Q: The target is a DUF2577 family protein from Fusobacteriaceae.

Target sequence: MKSNKIKYKKAINDLAWLLITRNNKNWMGAITGEVVKAPPNLEVKIDPKITLKTKNIVISEEKISTYTREFKSWGNVDEIVINGEIETTSSNTEGGPGPHKHQHGIISGTLKGKGTFKLSGTNEWTDDLKVGDMVLLVPTNEHEIFYLVDKVVRADATK

Starting minibinder sequence: SEERIDRLRGRVADAAEVASANLRPLIRVEDEARAAGYPPGSPEARAIERIRRHLQRRVQRAMRRFIRAIEVLMRALQ

A model of the two together, with the target as the first chain:
Amino acid sequence: MKSNKIKYKKAINDLAWLLITRNNKNWMGAITGEVVKAPPNLEVKIDPKITLKTKNIVISEEKISTYTREFKSWGNVDEIVINGEIETTSSNTEGGPGPHKHQHGIISGTLKGKGTFKLSGTNEWTDDLKVGDMVLLVPTNEHEIFYLVDKVVRADATK
Amino acid sequence: SEERIDRLRGRVADAAEVASANLRPLIRVEDEARAAGYPPGSPEARAIERIRRHLQRRVQRAMRRFIRAIEVLMRALQ
Repeated sequence: MKSNKIKYKKAINDLAWLLITRNNKNWMGAITGEVVKAPPNLEVKIDPKITLKTKNIVISEEKISTYTREFKSWGNVDEIVINGEIETTSSNTEGGPGPHKHQHGIISGTLKGKGTFKLSGTNEWTDDLKVGDMVLLVPTNEHEIFYLVDKVVRADATK
Repeated sequence: SEERIDRLRGRVADAAEVASANLRPLIRVEDEARAAGYPPGSPEARAIERIRRHLQRRVQRAMRRFIRAIEVLMRALQ
């Protein structure tokens, strides 16, 4: 189960940030831009005087949202309320004359309490393009049309 | 197919990594030349410009390969 999605996103993001932060802005084949109008009427500003419009941009159905990250979360719960049925286990009781056994069934009602929690897992994000997003664009063979490769994030937004 | 798209993503990632690897030395030389401030036409300025042009050609080649890899991926996604 190996996927190139994480490698792809990292490689694209790293390249885009080199282009964004480079002091020499001479064109190197690919260009970055800022989303100024969200889909469906997508507009991307690539230069102070040049804004690409939807007809000039090819975007794939492949979503930027293949980005995943692991998370851990923990904390305190001041109050938790559980409504419904709680299945109990049977127990033995030794308080009366002779041995006997009791069984606990399902308990209905409300359970209140507090405690701590820990959660961990993997988030998969589905991000639509939004105004202010930075994107990497590459030209097609037709000079007026660009492929929108991916949305990019600032390096300080990840570890 | 999904497997083919994933392989093409791998090829794009590889090409992007090569482009970045070539771009970093170029950026460093550009920044160093700016900071040094050698007079135009000086021997130092000409030497650094020769190095910069060599690195720029390598970056341009790497970027063309990256762009080609993107074209293949994007056509497969359509």

A: Every structure here, and every gain, loss or tie, is a computed estimate rather than a measurement.

Q: The first candidate changes Glu17 to Lys in the binder's first helix. What happens?

A: The prediction is essentially unchanged. Glu17 only grazes the target's Lys7 and Ala11. Lysine rests against Lys7 but brings positive charges together, so the extra packing and the repulsion may cancel. The starting design remains the parent.

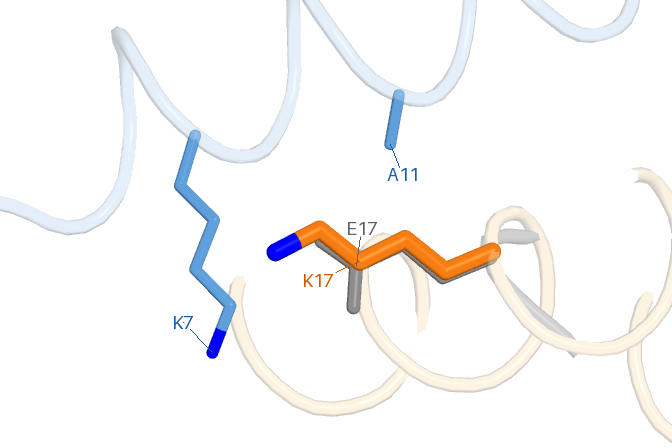
Glu17 to Lys near the target's Lys7 and Ala11, with the old side chain gray, the new one orange and target residues blue. These views use one predicted model apiece and draw its polar contacts as dashes; a bond that most other predictions lack is treated as absent in the text.

Q: What about Arg9 to Lys, in the same helix?

A: It comes out level, and the parent stays. Arg9 packs against the target's Lys5 and Tyr8 and forms a salt bridge with its Glu62. Lysine keeps only the Tyr8 contact. Losing the bridge may be offset by escaping the like charge of Lys5.

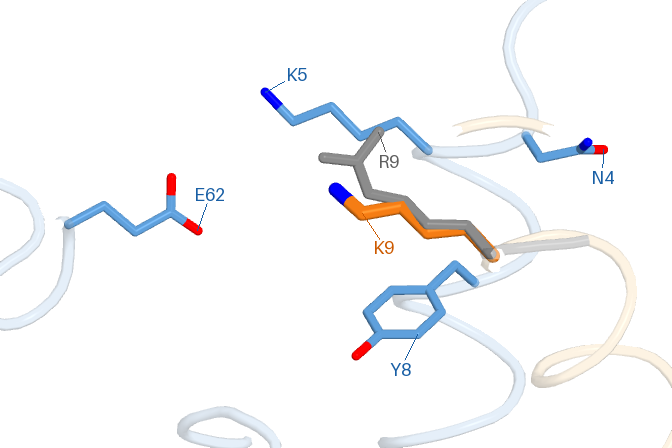
Arg9 to Lys beside the target's Lys5, Tyr8 and Glu62.

Q: How does Ala16 to Tyr fare with Ile67 to Trp, one in each binder helix?

A: The pair comes out far behind in the prediction and is dropped. Tyr16 extends alanine's contact with the target's Ala11 to Asp14 and Leu15. Trp67 keeps isoleucine's contacts with target Gly29 and Val138 but trades Pro139 for Met28. Meanwhile, the binder's first helix loses some packing against target Leu15, Leu18 and Leu19. The large rings may wedge it out of place, though neither can be blamed separately.

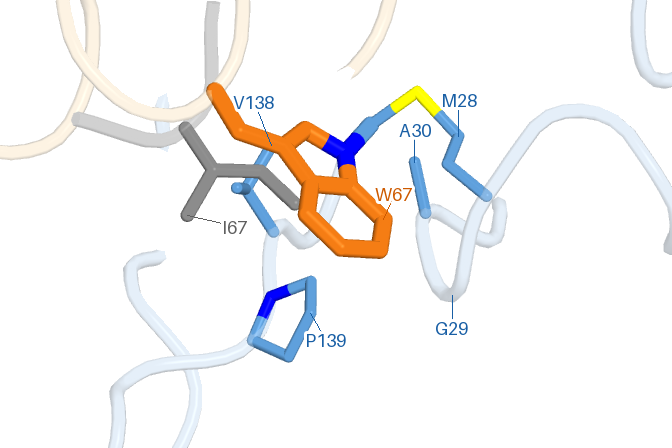
Ile67 to Trp among the target's Met28, Gly29, Val138 and Pro139.

Q: And Ile70 to Ala, in the binder's second helix?

A: The modelled interface improves, and this becomes the parent. Ile70 lies against Val138, Tyr147 and Val149 on the target's strands, while alanine touches only Val138. Lost contacts alone don't explain a gain. One possibility is that branched isoleucine is crowded here, and alanine, which also favors helices, lets the binder settle more comfortably.

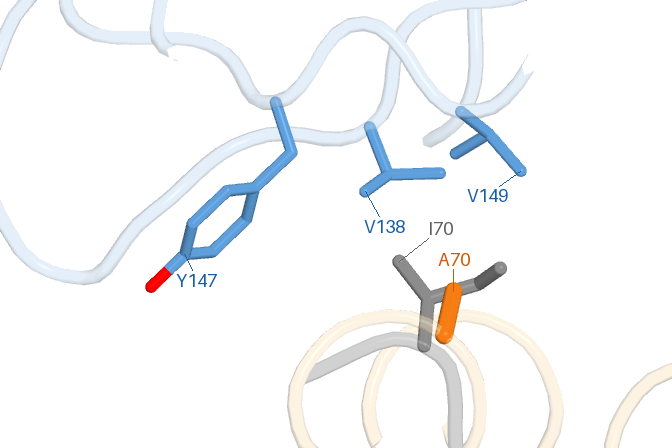
Ile70 to Ala facing the target's Val138, Tyr147 and Val149.

Q: What comes of Gly10 to Asn together with Leu73 to Phe?

A: There is no real predicted change, so neither is kept. Gly10 hardly reaches the target's Asn4, whereas asparagine packs against it and hydrogen-bonds to target Lys7. Phe73 meets target Tyr8 just as leucine does. However, the binder's Asp6 loses its hold on target Ser3 and the backbone of Asn4, so one set of polar contacts may simply replace another.

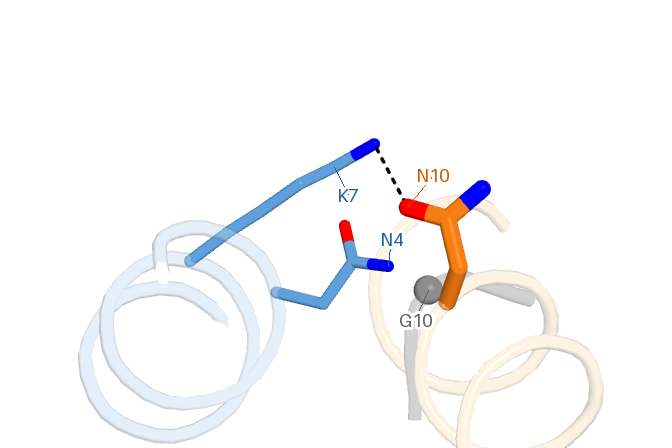
Gly10 to Asn next to the target's Asn4 and Lys7.

Q: Does changing the binder's Arg7 to Gly matter?

A: The candidate ties with the parent, which stays. Both residues merely brush the target's Asn4, suggesting that the long, charged side chain adds little to the interface.

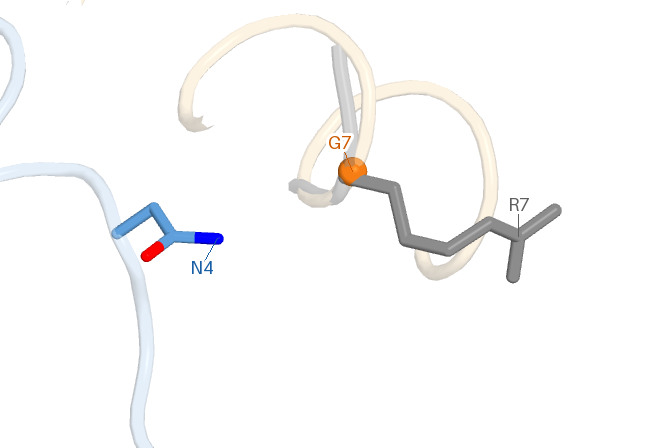
Arg7 to Gly near the target's Asn4.

Q: How about Asp6 to Asn plus Ile27 to Pro, both in the binder's first helix?

A: The modelled interface deteriorates sharply, with no reliable placement of the binder, and the pair is discarded. In the parent, Asp6 hydrogen-bonds to the target's Ser3 and Asn4, while Ile27 packs against its Leu18 and Arg22. The new contacts can't be judged. Proline lacks a backbone amide hydrogen and could disrupt the helix, but removing aspartate's charge may also matter.

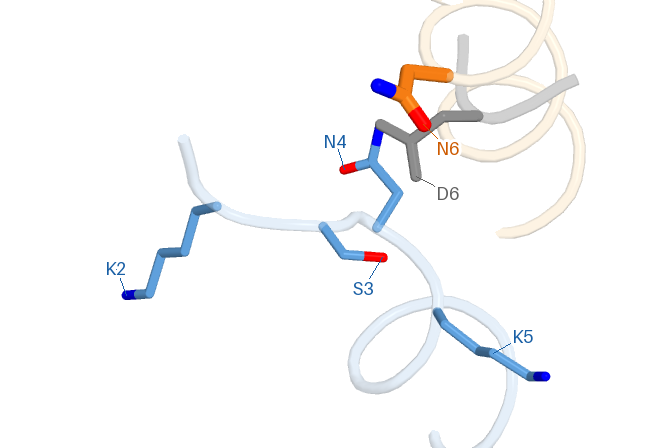
Asp6 to Asn near the target's Ser3 and Asn4, with the variant laid onto the parent's pose.

Q: What is the result of Arg7 to His with Phe66 to Ile?

A: This candidate falls behind in the prediction and is set aside. His7, like arginine, scarcely touches the target's Asn4. Phe66, in the binder's second helix, fills a hydrophobic patch of target Ile12, Leu15, Leu136 and Val138, while isoleucine only skims Leu15 and Val138. Since position 7 tolerates glycine, the missing ring is the likelier cause.

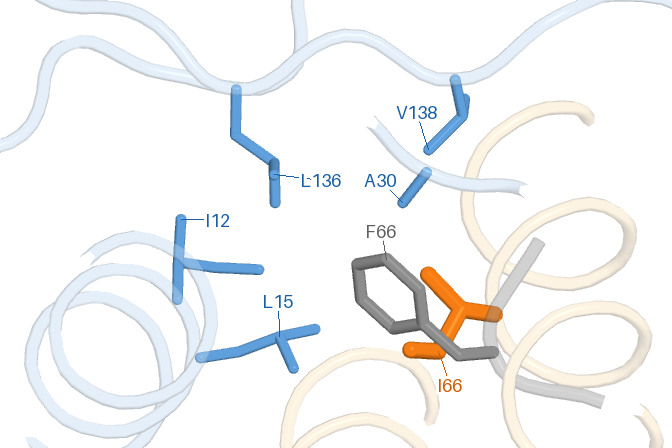
Phe66 to Ile facing the target's Ile12, Leu15, Leu136 and Val138.

Q: And Phe66 to Trp, paired with Gly10 to Asn?

A: It also comes out behind, leaving the parent in place. Trp66 keeps phenylalanine's partners and adds the target's Ala30, but the binder's Met63 loses that same contact. Asn10 again engages target Asn4 and Lys7 as the binder's Asp6 lets go of target Ser3. Because Asn10 appears in an earlier tie, suspicion falls on tryptophan, which may be too large for a space that phenylalanine fits.

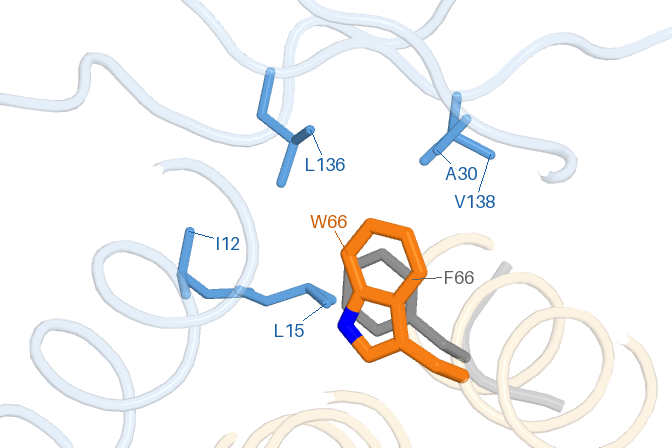
Phe66 to Trp among the target's Ile12, Leu15, Ala30, Leu136 and Val138.

Q: Where do Val59 to Ala and Ile67 to Val, both in the binder's second helix, land?

A: They come out ahead in the prediction, and both pass into the new parent. Ala59 gives up most of valine's contact with the target's Met28. Val67 releases target Gly29 but retains Val138 and Pro139. Elsewhere, binder Gln56 gains a hydrogen bond to target Asn26, binder Gln60 meets target Met28, and binder Met74 reaches target Val149. Smaller side chains may let the helix seat better, though their separate effects are unknown.

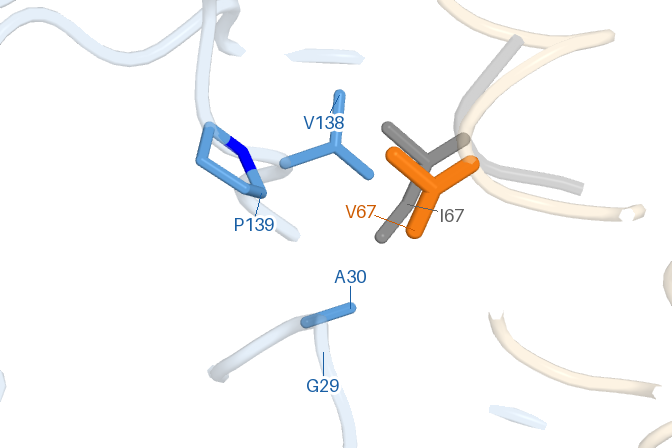
Ile67 to Val beside the target's Gly29, Val138 and Pro139.

Q: What does the binder's Ala36 to Lys do?

A: The modelled interface holds steady, and the parent is retained. Neither residue at this first-helix position makes lasting contact with the target, so the added charge presumably just meets solvent.

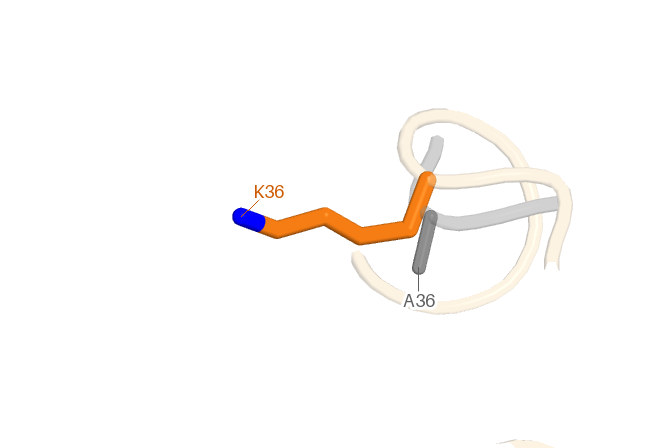
Ala36 to Lys, with no target residue close enough to be drawn.

Q: How do Leu26 to Trp and Glu30 to Tyr do in the binder's first helix?

A: The modelled interface deteriorates, and they are not adopted. Leu26 only grazes the target's Arg22 and Met28, while tryptophan packs against its Trp27 and Met28. Tyr30 has no stable partner, forfeiting glutamate's salt bridge to target Arg22 and hydrogen bond to Asn24. The binder's Asp31 takes over the bridge but loses its bond to target Asn23, and binder Gln56 loses target Asn26. Added aromatic packing apparently fails to make up for these polar losses.

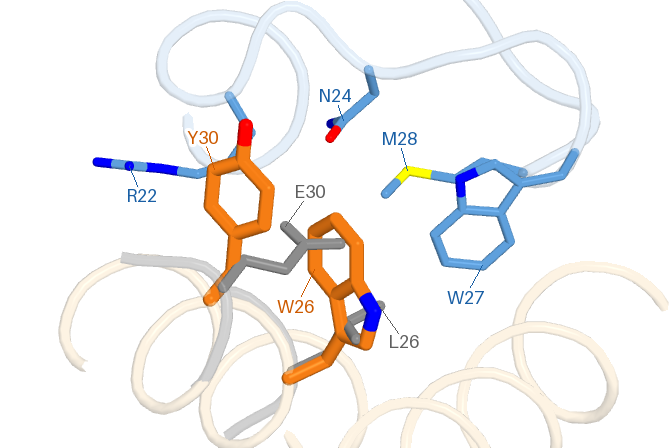
Leu26 to Trp and Glu30 to Tyr near the target's Arg22, Asn24, Trp27 and Met28.

Q: What about Ser20 to Met in the binder's first helix, with Ala70 to Met in its second?

A: The prediction puts this candidate far behind the parent, which stands. Met20 packs against the target's Asp14, Leu15 and Leu18, which serine hardly reaches. Met70 extends beyond target Val138 to Tyr8, Ile12 and Val149. Yet the binder's Ala13, Ala19 and Met63 lose contact with target Tyr8, Leu15 and Ala30, respectively. Crowding at position 70 would fit alanine's earlier advantage over isoleucine, but Met20 could contribute too.

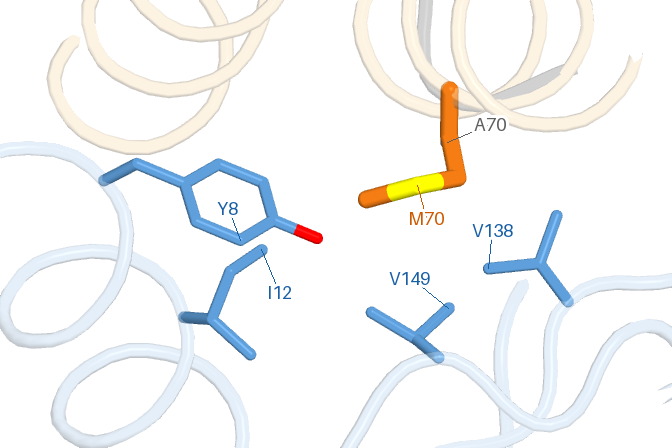
Ala70 to Met among the target's Tyr8, Ile12, Val138 and Val149.

Q: And Arg75 to Met, near the end of the binder's second helix?

A: The two are about even in the prediction, so arginine stays. It lightly touches the target's Asn141 and Tyr147, and methionine brushes only Tyr147. The position seems too peripheral for its charge to matter much.

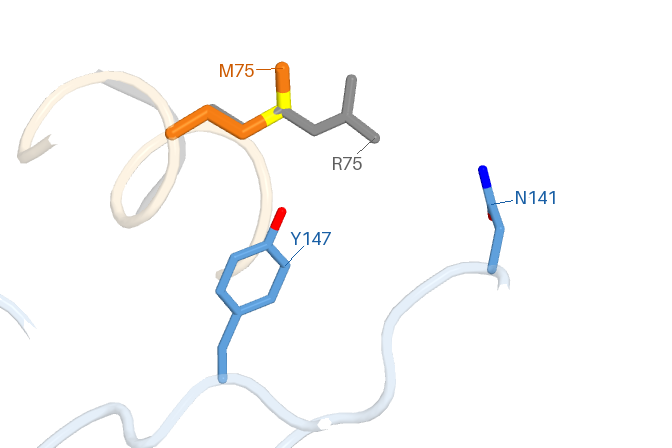
Arg75 to Met near the target's Asn141 and Tyr147.

Q: What happens with Gln60 to Arg and Glu71 to Gln, in that same helix?

A: The modelled interface improves, making this the parent. Arg60 preserves glutamine's packing against the target's Met28 and adds a hydrogen bond to the backbone of its Trp27. Gln71 stays against target Tyr147 and gains a hydrogen bond to the backbone of Pro139. Proline's backbone offers only a carbonyl oxygen, to which glutamine can donate but charged glutamate cannot. Both new bonds plausibly help, though neither substitution is tested alone.

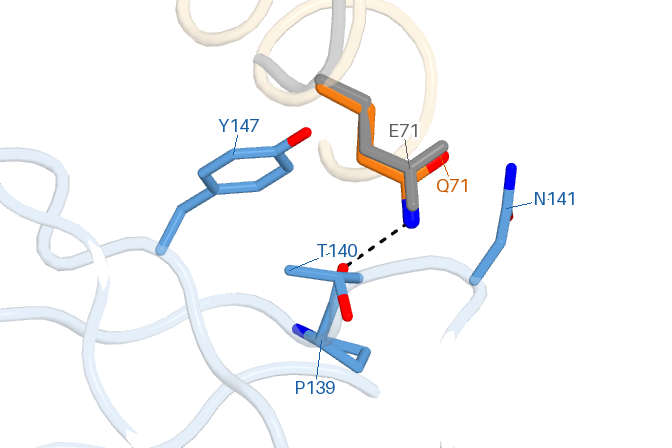
Glu71 to Gln beside the target's Pro139 and Tyr147.

Q: How does the binder respond to Arg9 to Glu with Glu30 to Val?

A: It drops far behind in the prediction, and both are rejected. In this parent, Arg9 packs only against the target's Tyr8. Glutamate keeps that contact and adds a salt bridge to target Lys5. Val30 loses glutamate's links to target Arg22 and Asn24, and although the binder's Asp31 picks up Arg22, it and Arg34 both leave target Asn23. The damage to this polar cluster resembles that seen with Tyr30, making it a likely cause, without clearing Glu9.

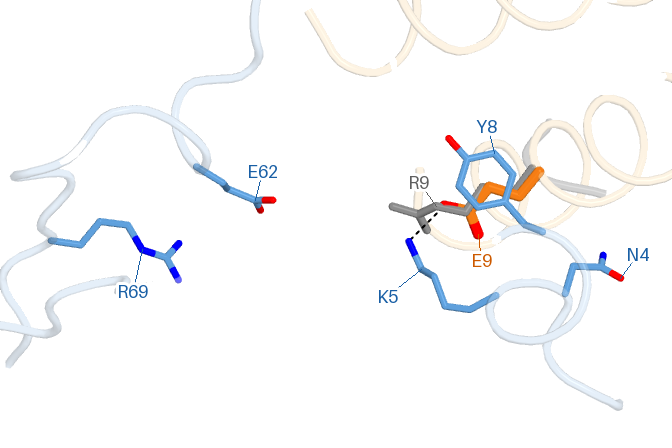
Arg9 to Glu near the target's Lys5, Tyr8 and Glu62.

Q: And Arg9 to Leu with Ala19 to Glu, both in the binder's first helix?

A: The modelled interface deteriorates greatly, so the parent is kept. Leu9 retains the target's Tyr8 and adds its Lys5. Glu19 touches target Leu15 as alanine does, but puts a charge against a hydrophobic side chain, which is probably costly. The second helix also rearranges its contacts, with binder Gln56, Met63 and Phe66 losing target Asn26, Leu15 and Val138, respectively, as the last two find other partners. Either substitution could be responsible.

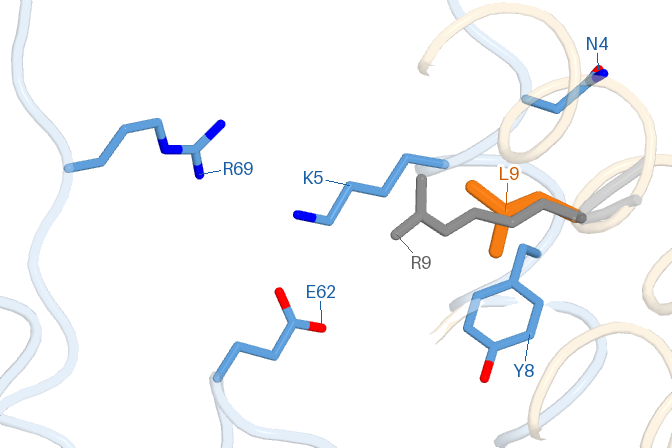
Arg9 to Leu near the target's Lys5, Tyr8 and Glu62.

Q: Which design is best overall?

A: The one carrying Val59 to Ala, Gln60 to Arg, Ile67 to Val, Ile70 to Ala and Glu71 to Gln, all in the binder's second helix. It comes out far ahead of the start, with a confidently predicted interface.

Final sequence: SEERIDRLRGRVADAAEVASANLRPLIRVEDEARAAGYPPGSPEARAIERIRRHLQRRARRAMRRFVRAAQVLMRALQ

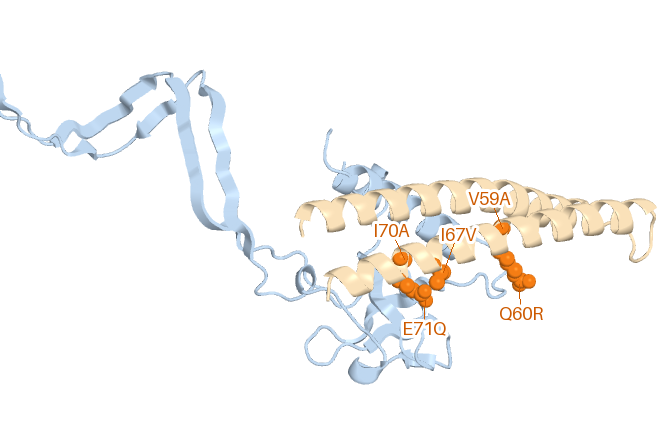
The whole final complex, with the target pale blue, the binder pale orange and side chains that differ from the start as orange spheres.

Q: What does this target want from a binder?

A: The predictions favor a closely fitted hydrophobic center. The binder's Phe66 covers target Ile12, Leu15, Leu136 and Val138, supported by binder Met63, while binder Leu23 and Ile27 lie along target Leu18. Around these, the favored designs have small side chains: alanine at binder positions 16, 19, 59 and 70, and valine at 67.

At the edges, they favor polar partners: binder Asp6 for target Ser3 and Asn4, binder Glu30 for target Arg22 and Asn24, and hydrogen-bond donors at binder positions 60 and 71 for the backbone of target Trp27 and Pro139. Binder positions 7, 17, 36 and 75 tolerate the single substitutions tried, as does position 9 with lysine.

The predictions argue against added bulk at binder positions 16, 20, 67 and 70, replacing Phe66 or Glu30, a charge at 19, and proline within the first helix, although most of those warnings rest on paired substitutions. Here, they favor a comfortable fit over simply touching more of the target.